# Reading a nanobody interface on a YdhG-like protein

The starting design is a 125-residue nanobody that meets its target with all three binding loops. CDR2 hydrogen-bonds to the target's D52 and N53, while CDR1 and nearby framework residues gather around its Y71. The long CDR3 stretches from the target's L39, K42 and W43 to its K87–C90 segment.

The target is a YdhG-like domain-containing protein from Anaerorhabdus furcosa, possibly just one domain of it.

Target sequence: MHTVDHYLESLKGIRKNRLEEVVDYIRTKYPHVEESCSLSPKWNYPTFKTGDNYVALASVKNYISIHFGRYGATKIIGERNPKIQTKVGCVNIKDKDEWPIEDIQKAIDFTLR

Starting nanobody: QVQLQESGGGLVQAGGSLRLSCAASGRTSSIFEMGWFRQAPGKEREFVATISWSGGSTYYTDSVKGRFTISRDNAKNTVYLQMNSLKPDDTAVYYCAAFVMVENDDGEPDMEAYWGQGTQVTVSS

Folding the sequences together gives this model.
Amino acid sequence: MHTVDHYLESLKGIRKNRLEEVVDYIRTKYPHVEESCSLSPKWNYPTFKTGDNYVALASVKNYISIHFGRYGATKIIGERNPKIQTKVGCVNIKDKDEWPIEDIQKAIDFTLR
Amino acid sequence: QVQLQESGGGLVQAGGSLRLSCAASGRTSSIFEMGWFRQAPGKEREFVATISWSGGSTYYTDSVKGRFTISRDNAKNTVYLQMNSLKPDDTAVYYCAAFVMVENDDGEPDMEAYWGQGTQVTVSS
């Protein structure tokens, strides 16, 4: 059984703290989005969907990767945070990077609203 | 792993219409969004419109709202951009894009954009 809570329980330290903060935000502001721990058949990561748009949260080897299923969301983060690796559909945030929670929340709002 | 083929560009007088098409092939099950971008001479490529892969959500840059419509064929794997009330400022090479979830070298989820070769739209005054 792969739940978002089970995934979070498997994490430690800064990875856990950062992802719990994001999950709490989504659950509080978007309590009716479809929540699963299945980004795809291959990857069991927290995923929050409204219609065709989604946000997914992955703690991977070198960073937290936040995926946004709506074009333009990552620019909201990247415009003010040039040191954070920003791709077309995800941002990759290393443990040593500052955690731009306000901009992350704005990108989530853009994607899920 | 995704290939995009655009068509439908051309020369048109201001006020006229064109319909662009983009056919996607290859690993299309990994696409989560498709769209149209454009690049005028000497300018950066800019966002025009996107549509979610299932066709439920559409988004447009402000300058084309009410004039352009992005849509998806029910036969699948093709997106369209209907361009009405064309203006000389719409002159650009139009690129189709697909935003795709991929696997990186460590087996982790990642994101890539695939681009078509572009189709020229020229709007004469």
């Amino acid at each position: 059984m792969h739940t978002v809570d089970h995934y979070l329980e498997s994490l430690k330290g800064i990875r856990k703290n950062r992802l719990e903060e994001v999950v709490d935000y989504i659950r509080t502001k978007y309590p009716h989005v479809e929540e699963s721990c299945s980004l795809s058949p291959k990857w069991n990561y927290p995923t929050f969907k409204t219609g065709d748009n989604y946000v997914a949260l992955a703690s991977v080897k070198n960073y937290i990767s936040i995926h946004f299923g709506r074009y333009g969301a990552t620019k909201i983060i990247g415009e003010r945070n040039p040191k954070i690796q920003t791709k077309v559909g995800c941002v990759n945030i290393k443990d040593k990077d500052e955690w731009p929670i306000e901009d992350i929340q704005k990108a989530i709002d853009f994607t899920l609203r | 792993q995704v290939q995009l083929q655009e068509s439908g560009g051309g020369l048109v007088q201001a006020g006229g219409s064109l319909r662009l098409s983009c056919a996607a092939s290859g690993r299309t099950s990994s696409i989560f969004e498709m769209g149209w971008f454009r690049q005028a001479p000497g300018k950066e490529r800019e966002f025009v419109a996107t549509i979610s892969w299932s066709g439920g959500s559409t988004y447009y840059t402000d300058s084309v709202k009410g004039r352009f419509t992005i849509s998806r064929d029910n036969a699948k794997n093709t997106v369209y951009l209907q361009m009405n009330s064309l203006k000389p400022d719409d002159t650009a090479v139009y690129y189709c894009a697909a935003f795709v979830m991929v696997e990186n070298d460590d087996g982790e989820p990642d994101m890539e954009a695939y681009w078509g070769q572009g189709t020229q739209v020229t709007v004469s005054s």

Every structure and binding outcome here comes from computer prediction, with no assay behind it. Residues are numbered sequentially along each chain, not by an antibody scheme. Each step mutates the nanobody and is compared with the parent sequence, the best design so far.

## CDR2 and the target's D52

Problem: What does S52L/S54I/S57A do to CDR2?

Solution: It is predicted to impair binding severely. The parent's S52 and S54 hydrogen-bond to the target's D52, which S57 grazes. With all three hydroxyls gone, the model cannot place the nanobody reliably. Hydrocarbon side chains probably leave that carboxylate short of partners.

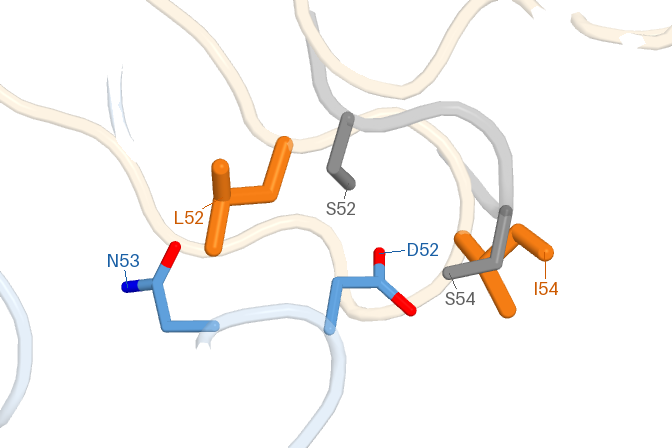
S52L and S54I near the target's D52 and N53, with old side chains gray, new ones orange and target residues blue. These views use one predicted model apiece and draw its polar contacts as dashes; only those that persist from model to model count as bonds in the text.

## CDR3 and its partners in the other loops

Problem: How does Y59H/D110Q/M111L fare?

Solution: Predicted binding is badly impaired. In the parent, Y59 hydrogen-bonds to the target's N53, D110 forms a salt bridge with its K87, and M111 lies against its H67, G89 and C90. The variant has no dependable pose. Glutamine lacks the charge for that bridge, but any of the mutations could be responsible.

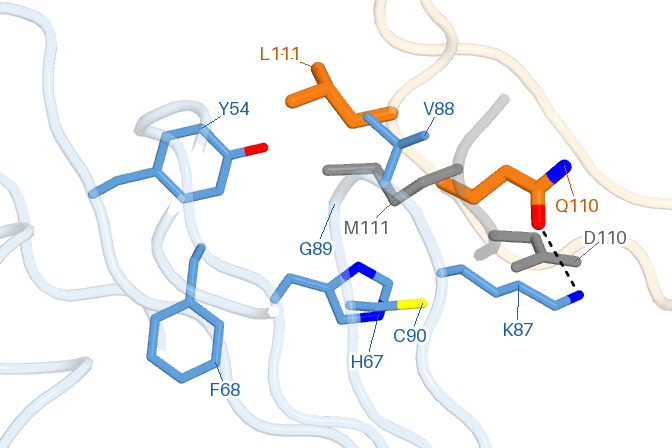
M111L and D110Q beside the target's H67 and K87–C90.

Problem: And Y59P/D110W/M111L, at the same positions?

Solution: This too is predicted to impair binding heavily, leaving the pose uncertain. Proline cannot reproduce the tyrosine's hydrogen bond to the target's N53, and tryptophan cannot form a salt bridge with its K87. The shared M111L remains a suspect too.

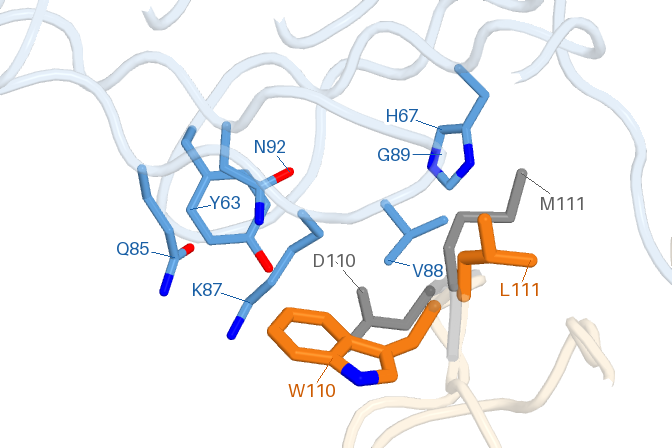
M111L and D110W near the target's H67, K87, V88 and G89.

Problem: What happens with S54Q/M101L?

Solution: The pair is predicted to improve binding and becomes the parent sequence. Q54 gives up serine's hydrogen bond to the target's D52, while L101 rests on the target's L39 and W43 as methionine did. The contacts do not explain the gain, though the less flexible leucine may cost less to immobilize.

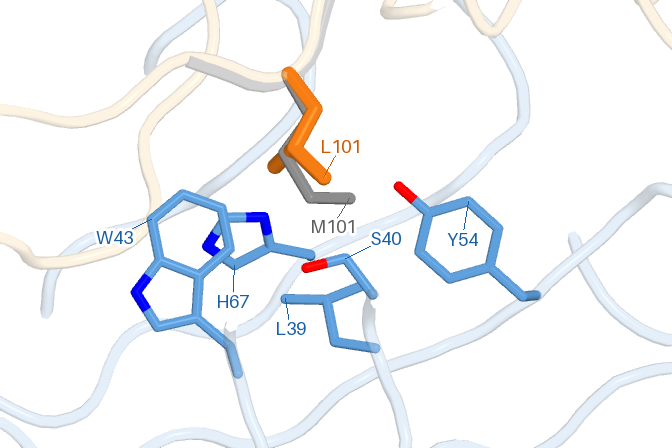
M101L by the target's L39 and W43.

Problem: Where does E33Q/V102T/M111F take the new parent?

Solution: It is predicted to impair binding. In CDR1, E33 touched the target's R70 and Y71 and hydrogen-bonded to the Y71 backbone; Q33 bonds to the G69 backbone instead. F111 keeps methionine's neighbours, position 102 stays marginal, and L101 loses the target's L39. The shift at 33 is a plausible cause, though not an isolated one.

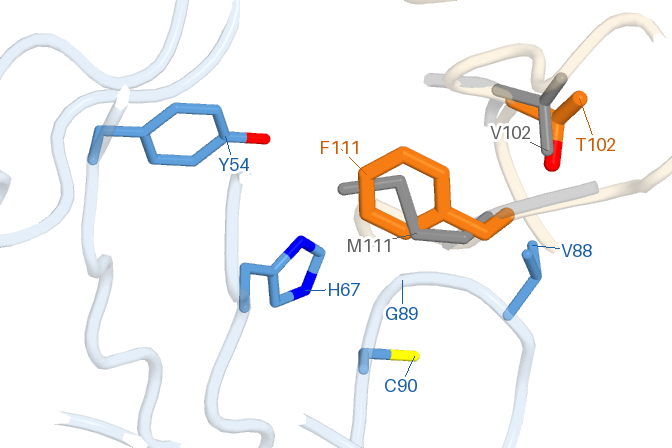
M111F and V102T, with the target's Y54, H67 and V88–C90.

Problem: What about F32E/S52R/V102T?

Solution: Predicted binding improves, and all three mutations carry forward. F32 lay against the target's G69, whereas E32 hydrogen-bonds to its Y54. Where serine contacted only the target's D52, R52 bonds to N53 and the backbones of D52 and G69. T102 still just skims the target's W43. CDR3 contacts shift too, with E108 trading the target's K61 for Y45. The wider polar network probably helps, but no mutation can be credited alone.

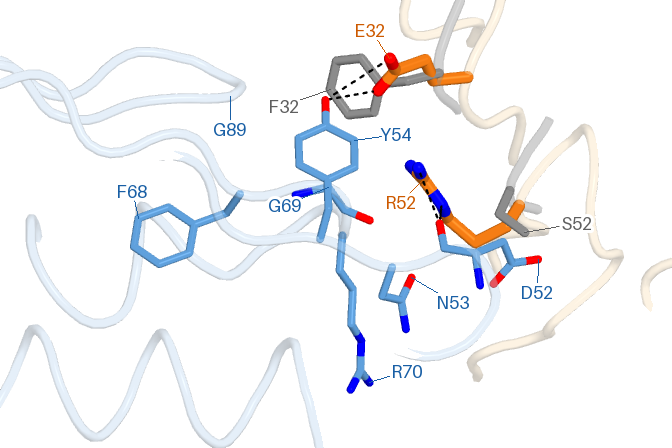
S52R and F32E among the target's D52, N53, Y54 and G69.

## The acidic stretch of CDR3

Problem: What follows from D106W/E108F/D110W?

Solution: The model predicts greatly impaired binding and finds no convincing pose. D106 was peripheral, but E108 hydrogen-bonded to the target's Y45 and leaned on its V60, and D110 paired with its K87. Large aromatic rings cannot replace those charged groups and may crowd the loop.

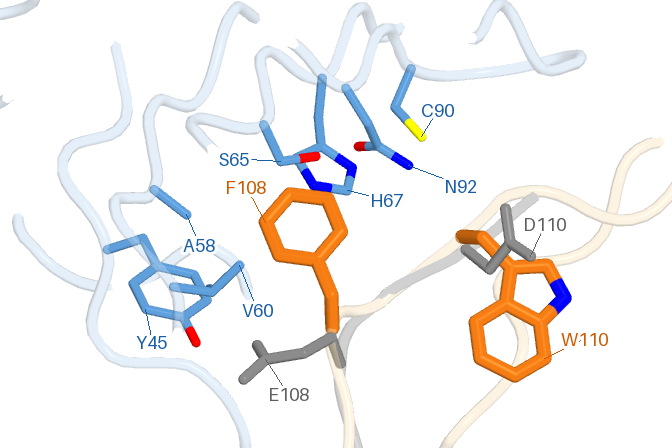
E108F and D110W, laid onto the earlier design's pose, near the target's Y45, V60 and H67.

Problem: What does E108G do by itself?

Solution: It is predicted to impair binding sharply. Glycine loses the hydrogen bond to the target's Y45 and hardly reaches its V60. D106 moves against V60, while the nanobody's distant F47 and T50 lose the target's Y71. The side chain at 108 seems to steady the whole pose.

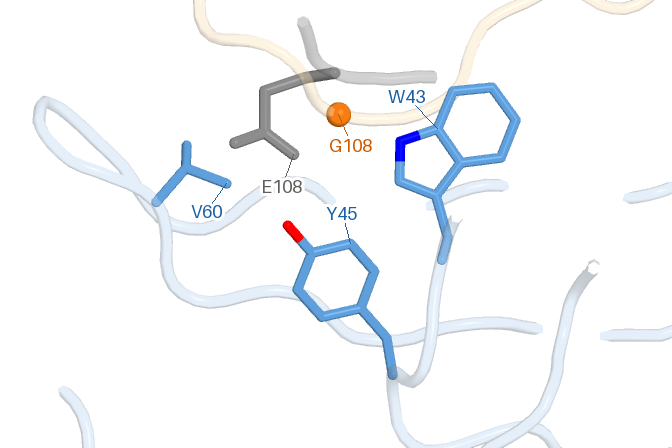
E108G beside the target's W43, Y45 and V60.

## CDR1 and the CDR2 turn

Problem: How does the shorter acid of E33D compare?

Solution: This mutation is predicted to impair binding drastically. E33 lies against the target's Y71 and bonds to its backbone, but D33 only brushes G69. Neighbouring contacts weaken too, including R52's bond to the target's N53. The charge is unchanged, so reach appears to matter.

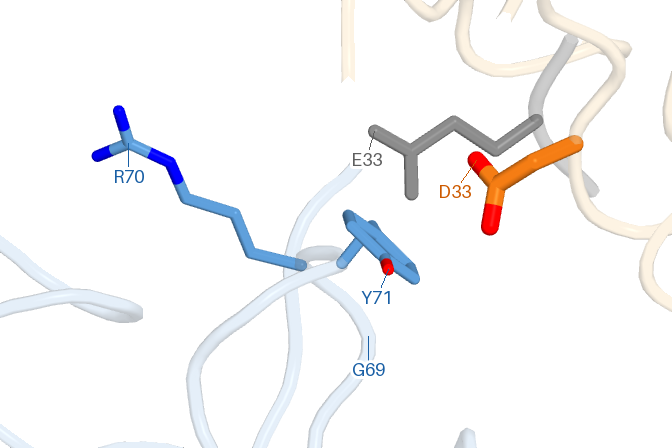
E33D next to the target's G69, R70 and Y71.

Problem: What is the effect of G56Y?

Solution: Predicted binding is impaired. Tyrosine keeps glycine's backbone hydrogen bond to the target's D52, but G55 loses its own, R52 loses the target's N53, and T50 leaves its Y71. Glycine may allow a turn shape that tyrosine strains.

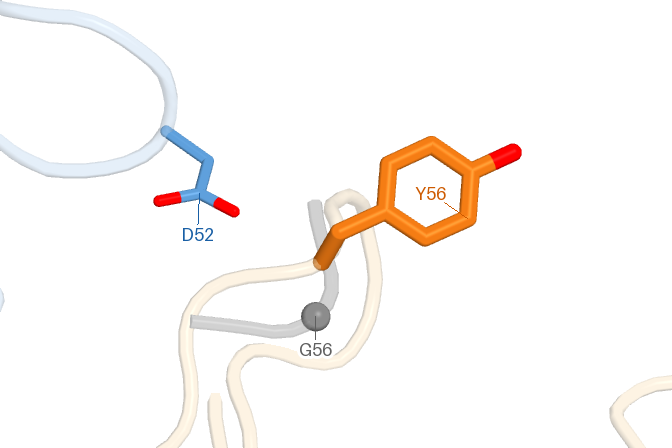
G56Y at the target's D52.

## Around the target's G89, Y71 and V60

Problem: What does M111S bring?

Solution: It is predicted to improve binding and joins the parent sequence. Methionine lay against the target's V88 and G89; serine hydrogen-bonds to the G89 backbone and touches C90. L101 regains the target's L39 and A113 its V88, while E108 switches from Y45 back to K61 and R52 loses N53. A small hydroxyl-bearing side chain may let CDR3 settle better.

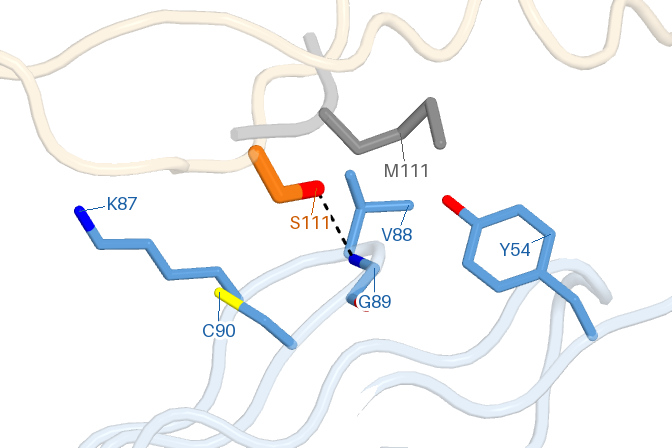
M111S against the target's V88, G89 and C90.

Problem: How about T50I/T102V?

Solution: Predicted binding is essentially unchanged, so the parent stays. Isoleucine meets the target's Y71 as threonine did, and position 102 remains at the fringe of its W43. Neither hydroxyl appears essential.

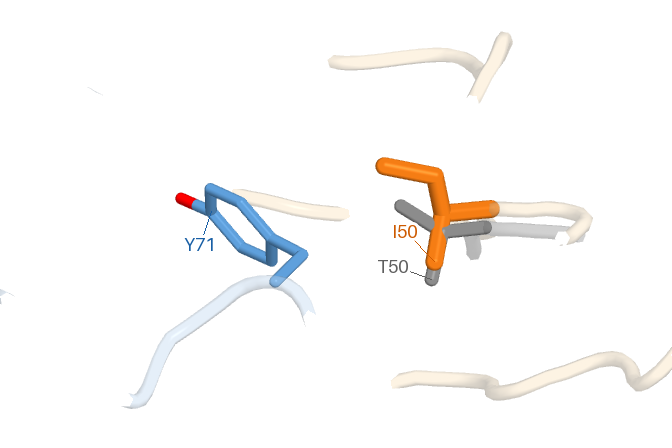
T50I beside the target's Y71.

Problem: What comes of E108D?

Solution: It leaves predicted binding about level and is not kept. Aspartate retains contact with the target's V60 but drops the bond to its K61 backbone, while N104 gains one to its Y63. Unlike glycine, either acid seems able to support the loop.

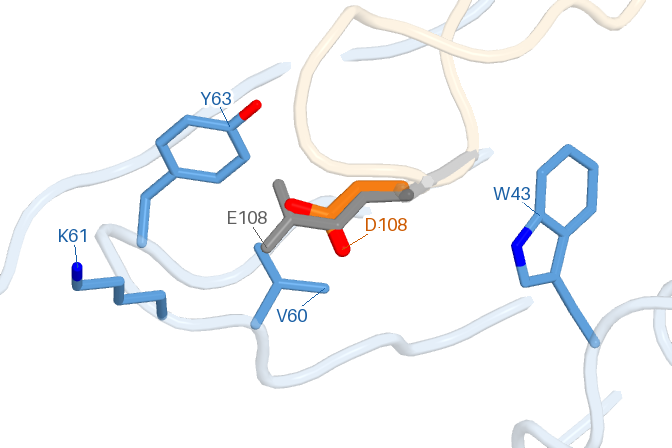
E108D near the target's V60, K61 and Y63.

Problem: How does S57Y/L101F/S111N perform?

Solution: The combination is predicted to impair binding markedly. S57 bonded to the target's D52, but Y57 lies against its G51, and G56 loses D52 as well. F101 keeps the target's L39 and W43, and N111 adds a bond to its V88 backbone. Disruption of the CDR2 turn may outweigh such additions, although the mutations cannot be separated.

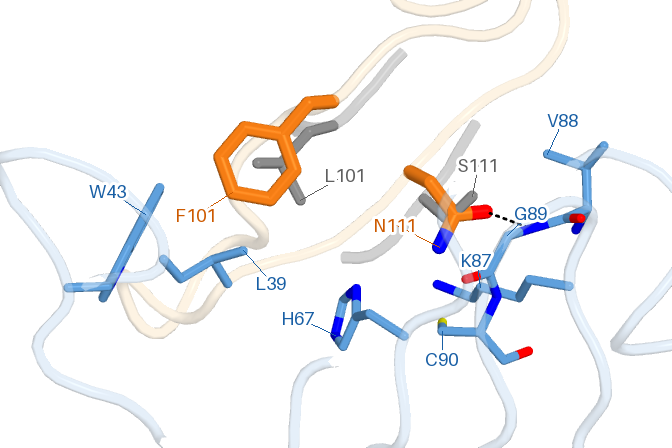
S111N and L101F, with the target's L39, W43 and K87–C90.

Problem: What results from F99W/E112W?

Solution: Predicted binding is severely impaired. In the parent, F99 of CDR3 contacts the target's Y71 and V88, while E112 scarcely meets V88. The variant's placement is unreliable, perhaps because the bulkier tryptophans do not fit.

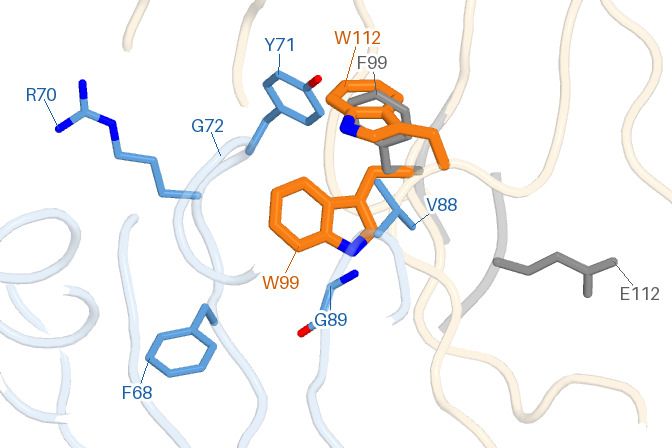
F99W and E112W, laid onto the earlier design's pose, near the target's Y71 and V88.

Problem: What is the outcome of E32A/R52P/D110T?

Solution: It is predicted to impair binding. A32 loses the target's Y54, P52 touches its D52 without arginine's hydrogen bonds, and T110 gives up the salt bridge to its K87. Polar links disappear in every loop, which probably accounts for the decline.

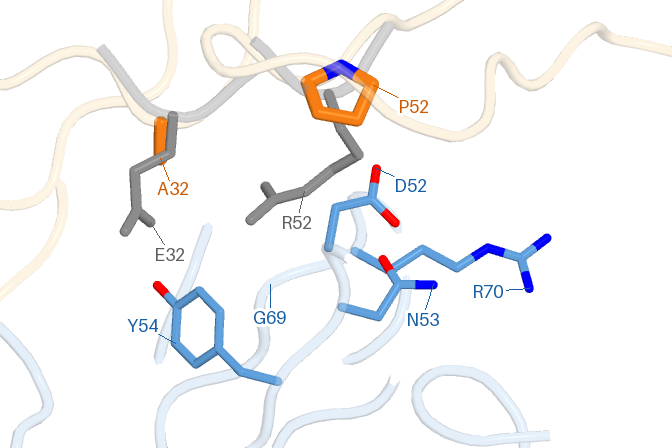
R52P and E32A near the target's D52, Y54 and G69.

## The whole interface

The best design carries F32E/S52R/S54Q/M101L/V102T/M111S. It has a confidently modelled interface and is predicted to bind far better than the start.

Final nanobody: QVQLQESGGGLVQAGGSLRLSCAASGRTSSIEEMGWFRQAPGKEREFVATIRWQGGSTYYTDSVKGRFTISRDNAKNTVYLQMNSLKPDDTAVYYCAAFVLTENDDGEPDSEAYWGQGTQVTVSS

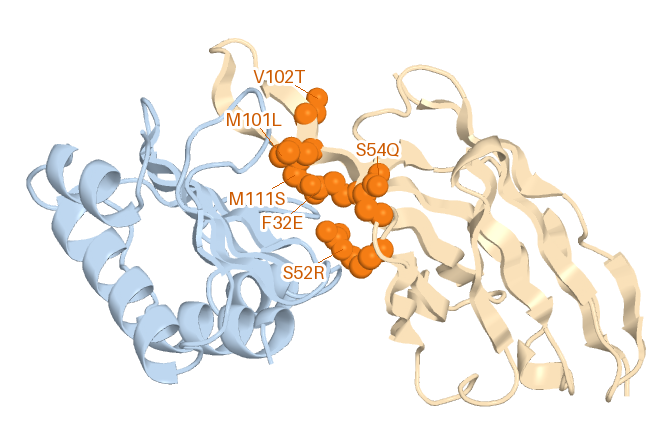
The final complex, with the target pale blue, the nanobody pale orange and side chains changed from the start as orange spheres.

## What this target wants

Around the target's Y71, the predictions favor glutamate at nanobody position 33, long enough to reach the backbone, with phenylalanines at 37, 47 and 99. Position 50 accepts threonine or isoleucine. Around the target's D52–Y54, they favor polar partners: E32, R52, S57 and Y59, with glycine at 56 in the turn.

In CDR3, they favor L101 and P109 against the target's L39 and W43, an acid at 108 beside its V60, and a small serine at 111 bonding to its G89 backbone. The best design also keeps E103 and D110 paired with the target's K42 and K87. Evidence is firmest for positions 33, 56, 108 and 111, which were mutated alone.

The predictions argue against shortening E33, removing the side chain at 108 or putting tyrosine at 56. Combinations that strip hydroxyls from CDR2, neutralize D110 or load CDR3 with large aromatics are also best avoided.